User: The target is a bacterial polymerase beta nucleotidyltransferase domain-containing protein.

Target sequence: MIDLSFDHLEIVKDILRRCAPHCEVRAFGSRVAGKAKPYSDLDLVLVSTEKLSFKQVSLLRTAFEESKLPFRVDVLDWQTLSPTFRQIVLQKYEVLQGKDKFAETVEVR

Starting minibinder sequence: MSEEEFGNLALEVYIQVKNDLGGSYDIVEVFDEVVEELYEEDGEVTFKEFYNKVMDRYRKRVQ

The predicted pose of the binder on its target:
């Protein structure tokens, strides 16, 4: 479970869907570990097979900064993390967005 | 110390340094360097030792 209000979670998901629709996105850190304070960052890692472009990371960071969220959202690229840091994320995370929006379209019935 | 114990400690340090420094891009890179080094050393480390190593390296990086 992630320590975010319903309204804040909806804002986060909307930004992710618009700006990074093809990435799996995992939350970790204080808001997942049950140690969040009101001002705590939301820590996100975007998971893709390739390193994210500067433009995509900048688009996400700008969208979050311009949002009404009362805390910072830190956007990390899975591809840039060390194997050790990846293991820390894997110990406790929540999936906020699944991979491959194209597959969802194909399976609509 | 076990990998699980190290991971839990590292997460606690990560949370604390982010809280104390306000979450800059440089702190994430510094943290990742330090956590990798400590993991490879494969010894015992306390919260204080880990935290101080991250903070000392960060201060050197941004000065």
């Amino acid at each position: 479970m992630i320590d975010l209000s319903f309204d804040h979670l909806e804002i986060v998901k909307d930004i992710l869907r618009r700006c990074a629709p093809h990435c799996e996105v995992r939350a970790f850190g204080s808001r997942v570990a049950g140690k969040a304070k009101p001002y705590s960052d939301l820590d996100l890692v975007l998971v893709s097979t390739e390193k994210l472009s500067f433009k995509q990371v900048s688009l996400l960071r700008t969208a979050f900064e311009e949002s009404k969220l009362p805390f910072r959202v830190d956007v990390l690229d899975w591809q840039t993390l060390s194997p050790t840091f990846r293991q820390i994320v894997l110990q406790k995370y929540e999936v906020l967005q699944g991979k491959d929006k194209f597959a969802e379209t194909v399976e609509v019935r | 110390m076990s990998e699980e114990e190290f991971g839990n400690l590292a997460l606690e340090v990560y949370i604390q340094v982010k809280n104390d420094l306000g979450g800059s891009y440089d702190i994430v890179e510094v943290f990742d360097e330090v956590v990798e080094e400590l993991y490879e050393e494969d010894g015992e480390v306390t919260f204080k030792e880990f935290y101080n190593k991250v903070m000392d390296r960060y201060r050197k990086r941004v000065q």

Expert: All structures and binding effects discussed here are computed, not measured.

User: What happens in a candidate with the binder substitutions Y14D, K18R and Y25T?

Expert: Predicted affinity decreases sharply, and the binder adopts a different pose. In helix 1, Tyr14 originally packs against target Phe28, Asp43 and Phe85 and hydrogen-bonds to Asp43, while Lys18 forms salt bridges with target Asp41, Asp43 and Asp74. Now Asp14 pairs with target Arg72, and Arg18 sits near that same positive charge. Loop position 25 loses only a faint contact. Disrupting the aromatic packing and salt bridges together is the likely cost, so the starting design stays.

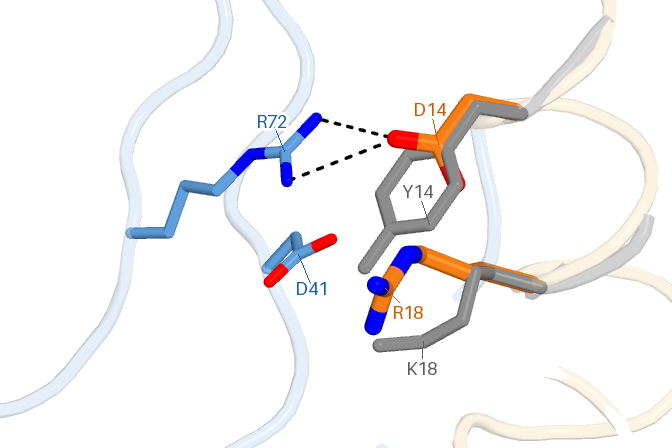
Y14D and K18R near target Asp41 and Arg72, with the old binder laid onto the new pose, old side chains in gray, new ones in orange and target residues in blue. In every panel, a dashed line is a polar contact in that particular model; the description keeps to bonds found in a majority of the models.

User: What about F6L, K18N and D32Q?

Expert: These are predicted to be strongly deleterious and are dropped. Neutral Asn18 hydrogen-bonds to target Asp43 but cannot replace lysine's salt bridges, which is probably the main loss. Binder Tyr14 also shifts its hydrogen bond from Asp43 to Asp74. In helix 2, Gln32 keeps Asp32's bond to the backbone of target Ser82 but loses the one to its side chain. Leu6 gives up a marginal contact with target Thr84.

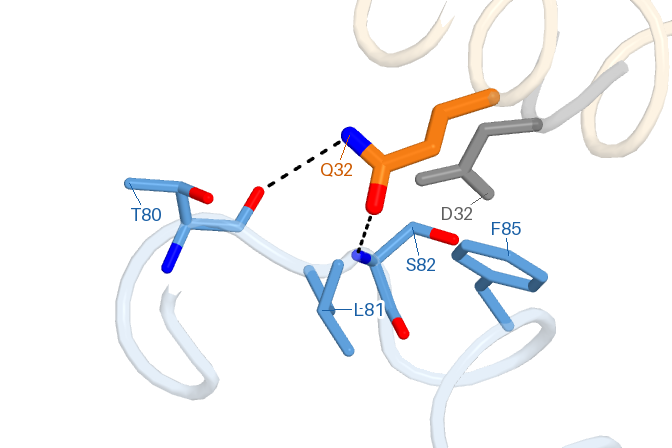
D32Q beside target Leu81, Ser82 and Phe85.

User: How do Y14I and G23Y fare?

Expert: Predicted affinity falls steeply, and the starting design remains ahead. No reliable pose emerges, so the new contacts are unknown. Isoleucine lacks the ring and hydroxyl that Tyr14 presents to target Phe28, Phe85 and Asp43. Tyrosine adds bulk to the loop where Gly23's backbone bonds to target Arg72. Either change could contribute.

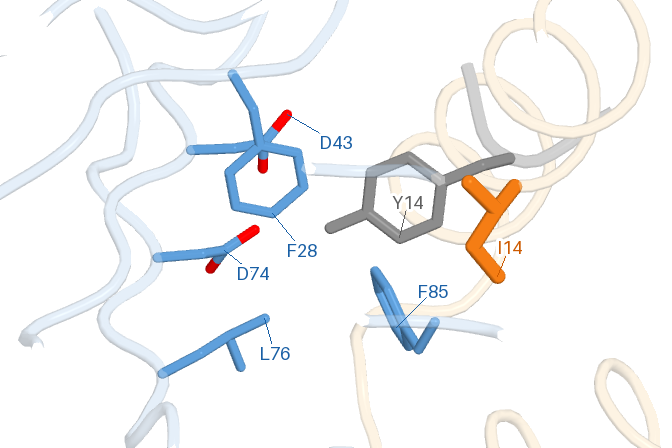
Y14I with target Phe28, Asp43 and Phe85.

User: And E12Q with F31L?

Expert: The pair is predicted to be deleterious and is not kept. Gln12, in helix 1, lacks the charge for Glu12's salt bridge with target Lys35 and only grazes it. Leu31, in helix 2, still packs against target Phe85 and Ile88, though a smaller side chain may fill that space less well. Binder Asp32 also loses part of its contact with target Ser82.

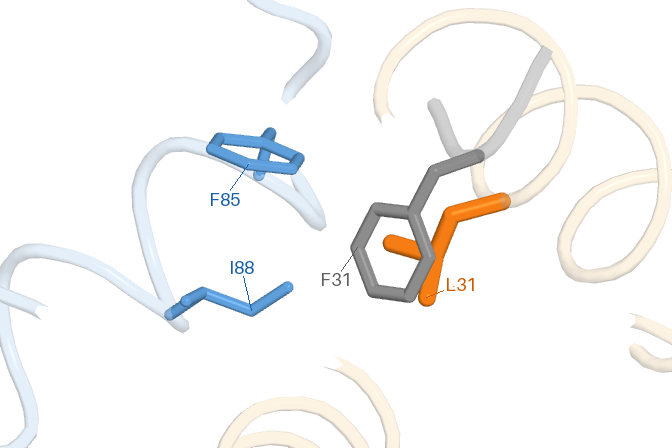
F31L against target Phe85 and Ile88.

User: What do G7Y, D32A and Y39K do?

Expert: Together they are predicted to be neutral, so nothing is carried forward. Gly7, in helix 1, hardly reaches the target, whereas Tyr7 lies against target Thr84, Gln87 and Gln91. Meanwhile Ala32 gives up the hydrogen bonds to target Ser82, and binder Lys39 loses most of tyrosine's packing on target Thr84. Gains on one helix may offset losses on the other.

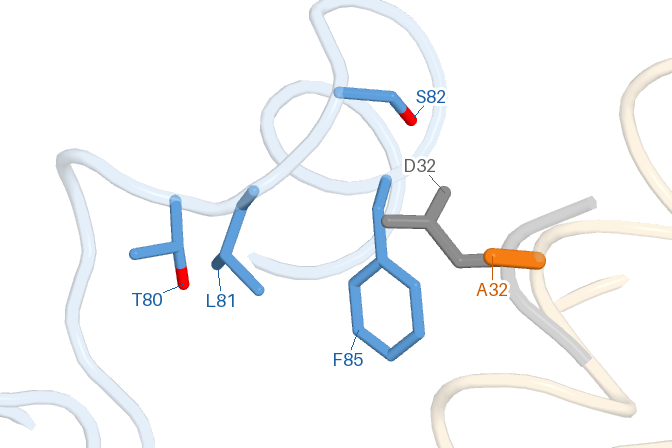
D32A near target Ser82 and Phe85.

User: What about G7F with G22P?

Expert: Predicted affinity increases, making this the best design so far. Phe7 covers target Thr84, Gln87 and Gln91, a helical surface that glycine leaves mostly bare. Pro22 only brushes target Tyr39 and Asp41, but may stiffen the binder's loop, where Gly23's backbone now bonds to Asp41. Binder Val35 gains packing on target Ile88, while Asn8 loses its bond to target Gln91. Added packing and a firmer loop are both plausible causes, and both substitutions carry forward.

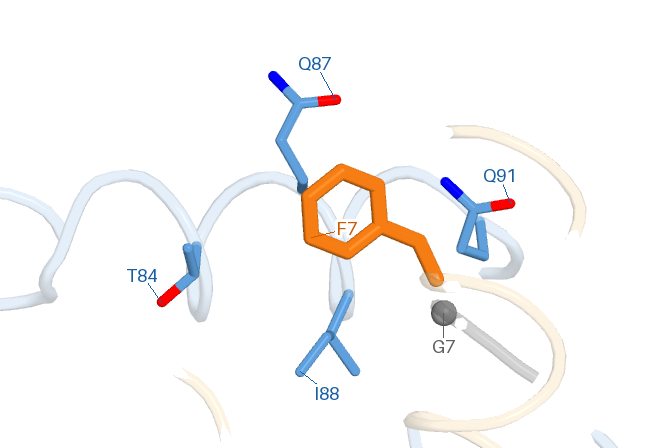
G7F beside target Thr84, Gln87, Ile88 and Gln91.

User: On that design, what do E4S and K18N do?

Expert: They are predicted to be highly deleterious and are discarded. No pose can be assigned with confidence. Binder Glu4 has only a faint contact with target Gln91, whereas Lys18 pairs with target Asp41, Asp43 and Asp74. Removing the positive charge from that acidic cluster is the likelier cause, consistent with the earlier candidate containing Asn18.

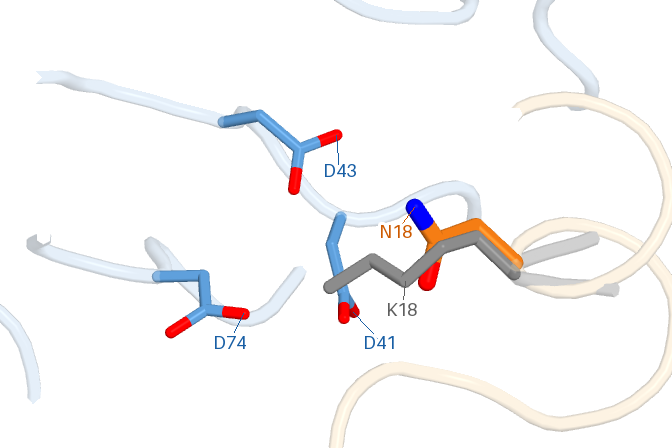
K18N near target Asp41, Asp43 and Asp74, with the variant laid onto the earlier design's pose.

User: How about N8L and E36T?

Expert: Predicted affinity is essentially unchanged, and neither is adopted. Leu8, in helix 1, packs on target Gln91, which Asn8 only skims. In helix 2, the shorter Thr36 loses Glu36's hydrogen bonds to target Ser82 and Thr84. The effects may cancel, or both may be small.

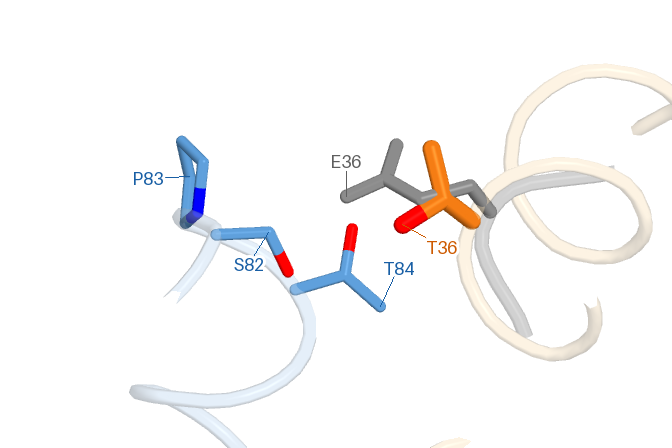
E36T near target Ser82, Pro83 and Thr84.

User: What happens with N8W, G23Y and V28M?

Expert: This candidate is predicted to be neutral, leaving the best design so far in place. Trp8 hydrogen-bonds to target Gln91 and packs against it and Lys92. Tyr23 trades glycine's backbone bond to target Asp41 for packing on Arg72 and Asp74. Met28 keeps valine's contact with target Phe85 and also reaches Leu76. However, binder Tyr14 loses target Asp43, and Asn19 loses its bond to the backbone of target Lys35, perhaps offsetting the extra packing. Since Tyr23 is tolerated here, Y14I looks the likelier cause of the earlier loss with G23Y.

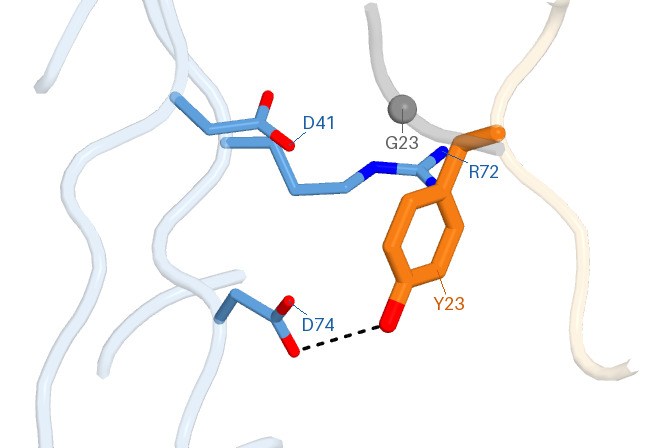
G23Y beside target Asp41, Arg72 and Asp74.

User: And Y25K with E36L?

Expert: The combination is predicted to be beneficial and becomes the best design so far. The contacts do not explain why. Neither tyrosine nor lysine at loop position 25 touches the target consistently, and Leu36 gives up the hydrogen bonds to target Ser82 and Thr84, keeping only a light touch on Thr84. Both changes make the binder less negative, which might suit this partly acidic site, but that is conjecture.

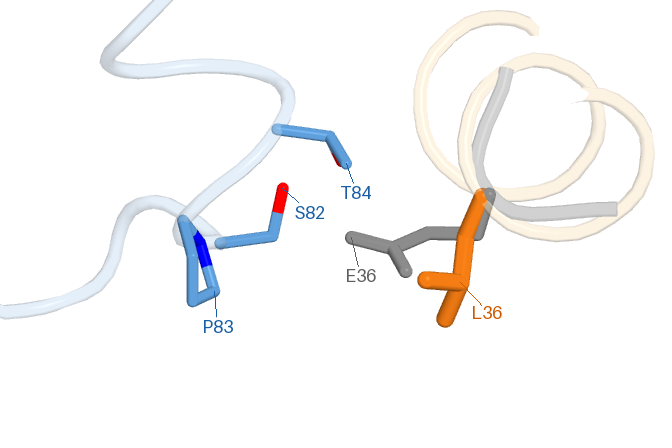
E36L near target Ser82, Pro83 and Thr84.

User: What do Q16R and V28T do to that design?

Expert: Predicted affinity holds steady, so neither is retained. Position 16, in helix 1, has no lasting target contact as glutamine or arginine. Thr28, in helix 2, resembles valine in shape and keeps its packing on target Phe85, which probably explains the tolerance.

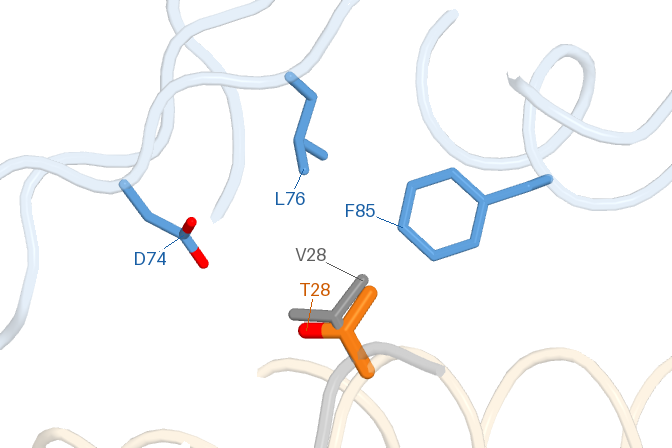
V28T near target Asp74, Leu76 and Phe85.

User: What about L11T, G23Q and Y39S?

Expert: There is a large decrease in predicted affinity, and the candidate is set aside. Leu11, in helix 1, packs against target Ile88, which the smaller, polar Thr11 scarcely reaches. Binder Ser39 likewise loses most of tyrosine's contact with target Thr84. Gln23 rests on target Arg72 in place of glycine's backbone bond to Asp41. Binder Phe7 and Val35 also lose packing on Gln91 and Ile88, respectively, suggesting a looser fit along the target's helix.

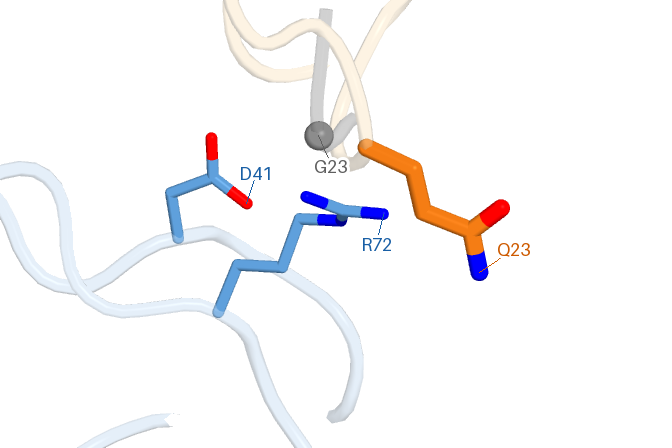
G23Q beside target Asp41 and Arg72.

User: How do N8E and A10F fare?

Expert: They are predicted to be severely deleterious and are not kept. Glu8, like Asn8, only grazes target Gln91. Phe10, in helix 1, extends alanine's contact with target Ile88 to Thr84 and Phe85, but binder Phe31 loses its packing on Phe85 and Ile88, and Phe7 loses Gln91. The new ring probably crowds out neighbors that already fit well.

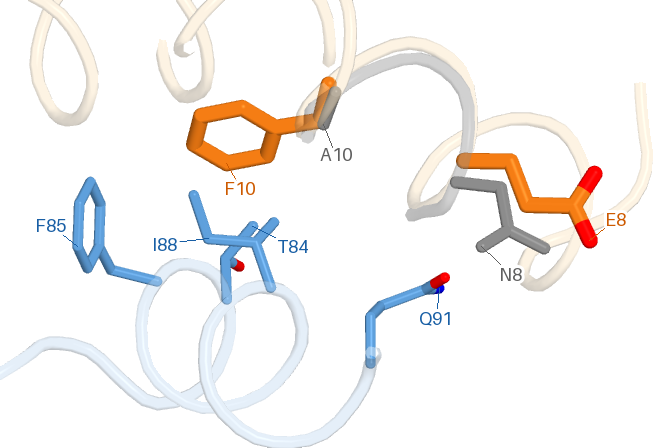
A10F and N8E with target Thr84, Phe85, Ile88 and Gln91.

User: And L11E with N19K?

Expert: Predicted affinity drops substantially, so the best design so far stands. Glu11 hydrogen-bonds to target Gln91 but gives up leucine's hydrophobic packing on Ile88. Further along helix 1, Asn19 bonds to target Ser40 and the backbone of Lys35, whereas Lys19 finds no stable partner. Binder Phe7, Ile15 and Pro22 lose packing too. Both candidates with a polar residue at position 11 fare poorly, though each carries other changes.

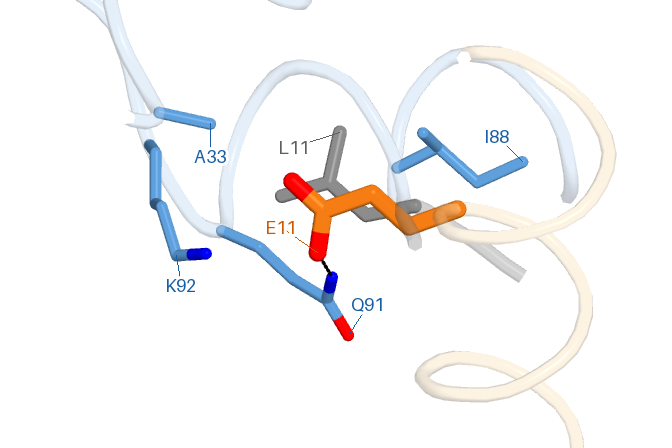
L11E near target Ala33, Ile88, Gln91 and Lys92.

User: What happens with D32I, V35A and L36D?

Expert: Predicted affinity increases, and all three enter the best design so far. Ile32 drops aspartate's hydrogen bond to target Ser82 but keeps the packing on Phe85, a better chemical match for a nonpolar side chain. Asp36, one helical turn away, takes over the bond to Ser82. Ala35 loses most of valine's contact with target Ile88, and binder Val28 no longer packs on Phe85. Splitting the hydrophobic and polar roles between positions 32 and 36 may explain the gain, though no substitution is isolated.

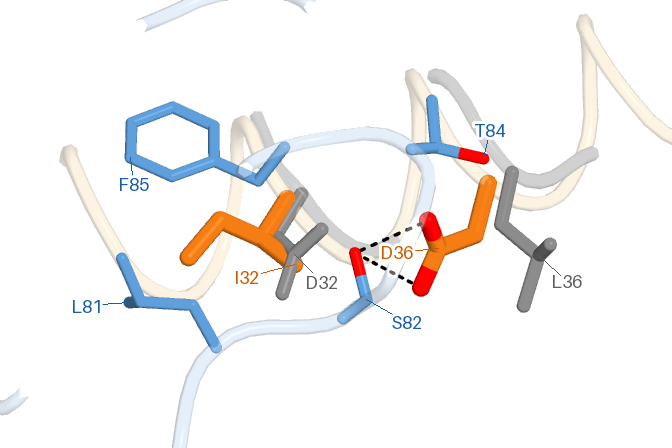
D32I and L36D beside target Leu81, Ser82, Thr84 and Phe85.

User: What about F6V and P22V?

Expert: They are predicted to be neutral and are left out. Val6 loses only Phe6's glancing contact with target Thr84. In the loop, Val22 packs against target Tyr39 as Pro22 does, suggesting that proline's rigidity is not essential there.

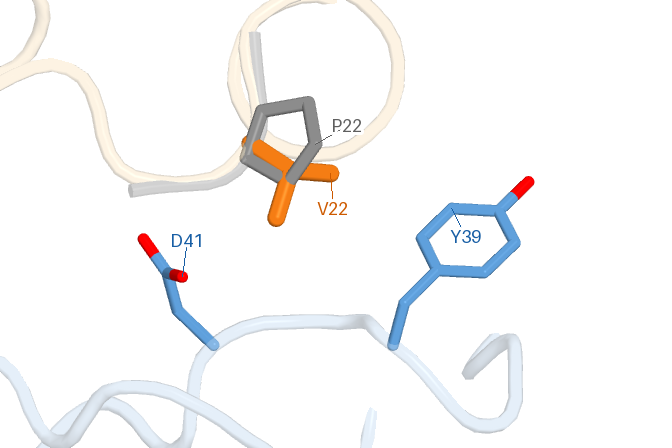
P22V near target Tyr39 and Asp41.

User: Which design is best overall, and what does this target want from a binder?

Expert: The best design carries G7F, G22P, Y25K, D32I, V35A and E36D relative to the start. Its predicted affinity is much higher, and its interface is modelled with confidence.

Final sequence: MSEEEFFNLALEVYIQVKNDLPGSKDIVEVFIEVADELYEEDGEVTFKEFYNKVMDRYRKRVQ

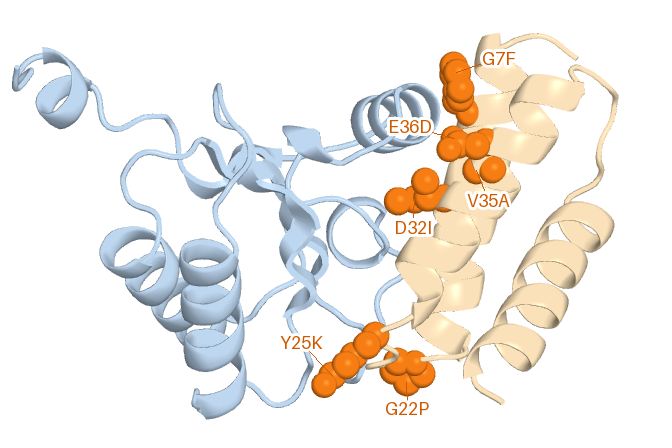
The whole final complex, with the target in pale blue, the binder in pale orange and side chains that differ from the start as orange spheres.

Because the substitutions come in groups, each position's role is inferred. On binder helix 1, the predictions favor Lys18 against target Asp41, Asp43 and Asp74, and Tyr14 with its ring on target Phe28 and Phe85 and its hydroxyl at Asp43. They also favor retaining acidic Glu12 opposite target Lys35, Asn19 for hydrogen bonds to Ser40 and the Lys35 backbone, and Ile15, never varied, against Gly29 and Ser30.

Along the target's helix, the predictions favor fitted hydrophobic packing: an aromatic residue at binder position 7 over Gln87 and Gln91, small Ala10 and nonpolar Leu11 on Ile88, Phe31 on Phe85 and Ile88, and Ile32 on Phe85. Binder Asp36 supplies a hydrogen bond to target Ser82, and binder Tyr39 rests on target Thr84. Binder positions 16, 22 and 28 appear tolerant of the alternatives tried.

The predictions argue against replacing Tyr14 or Lys18, making position 11 polar, or placing a bulky ring at position 10, where new contacts appear to displace existing ones.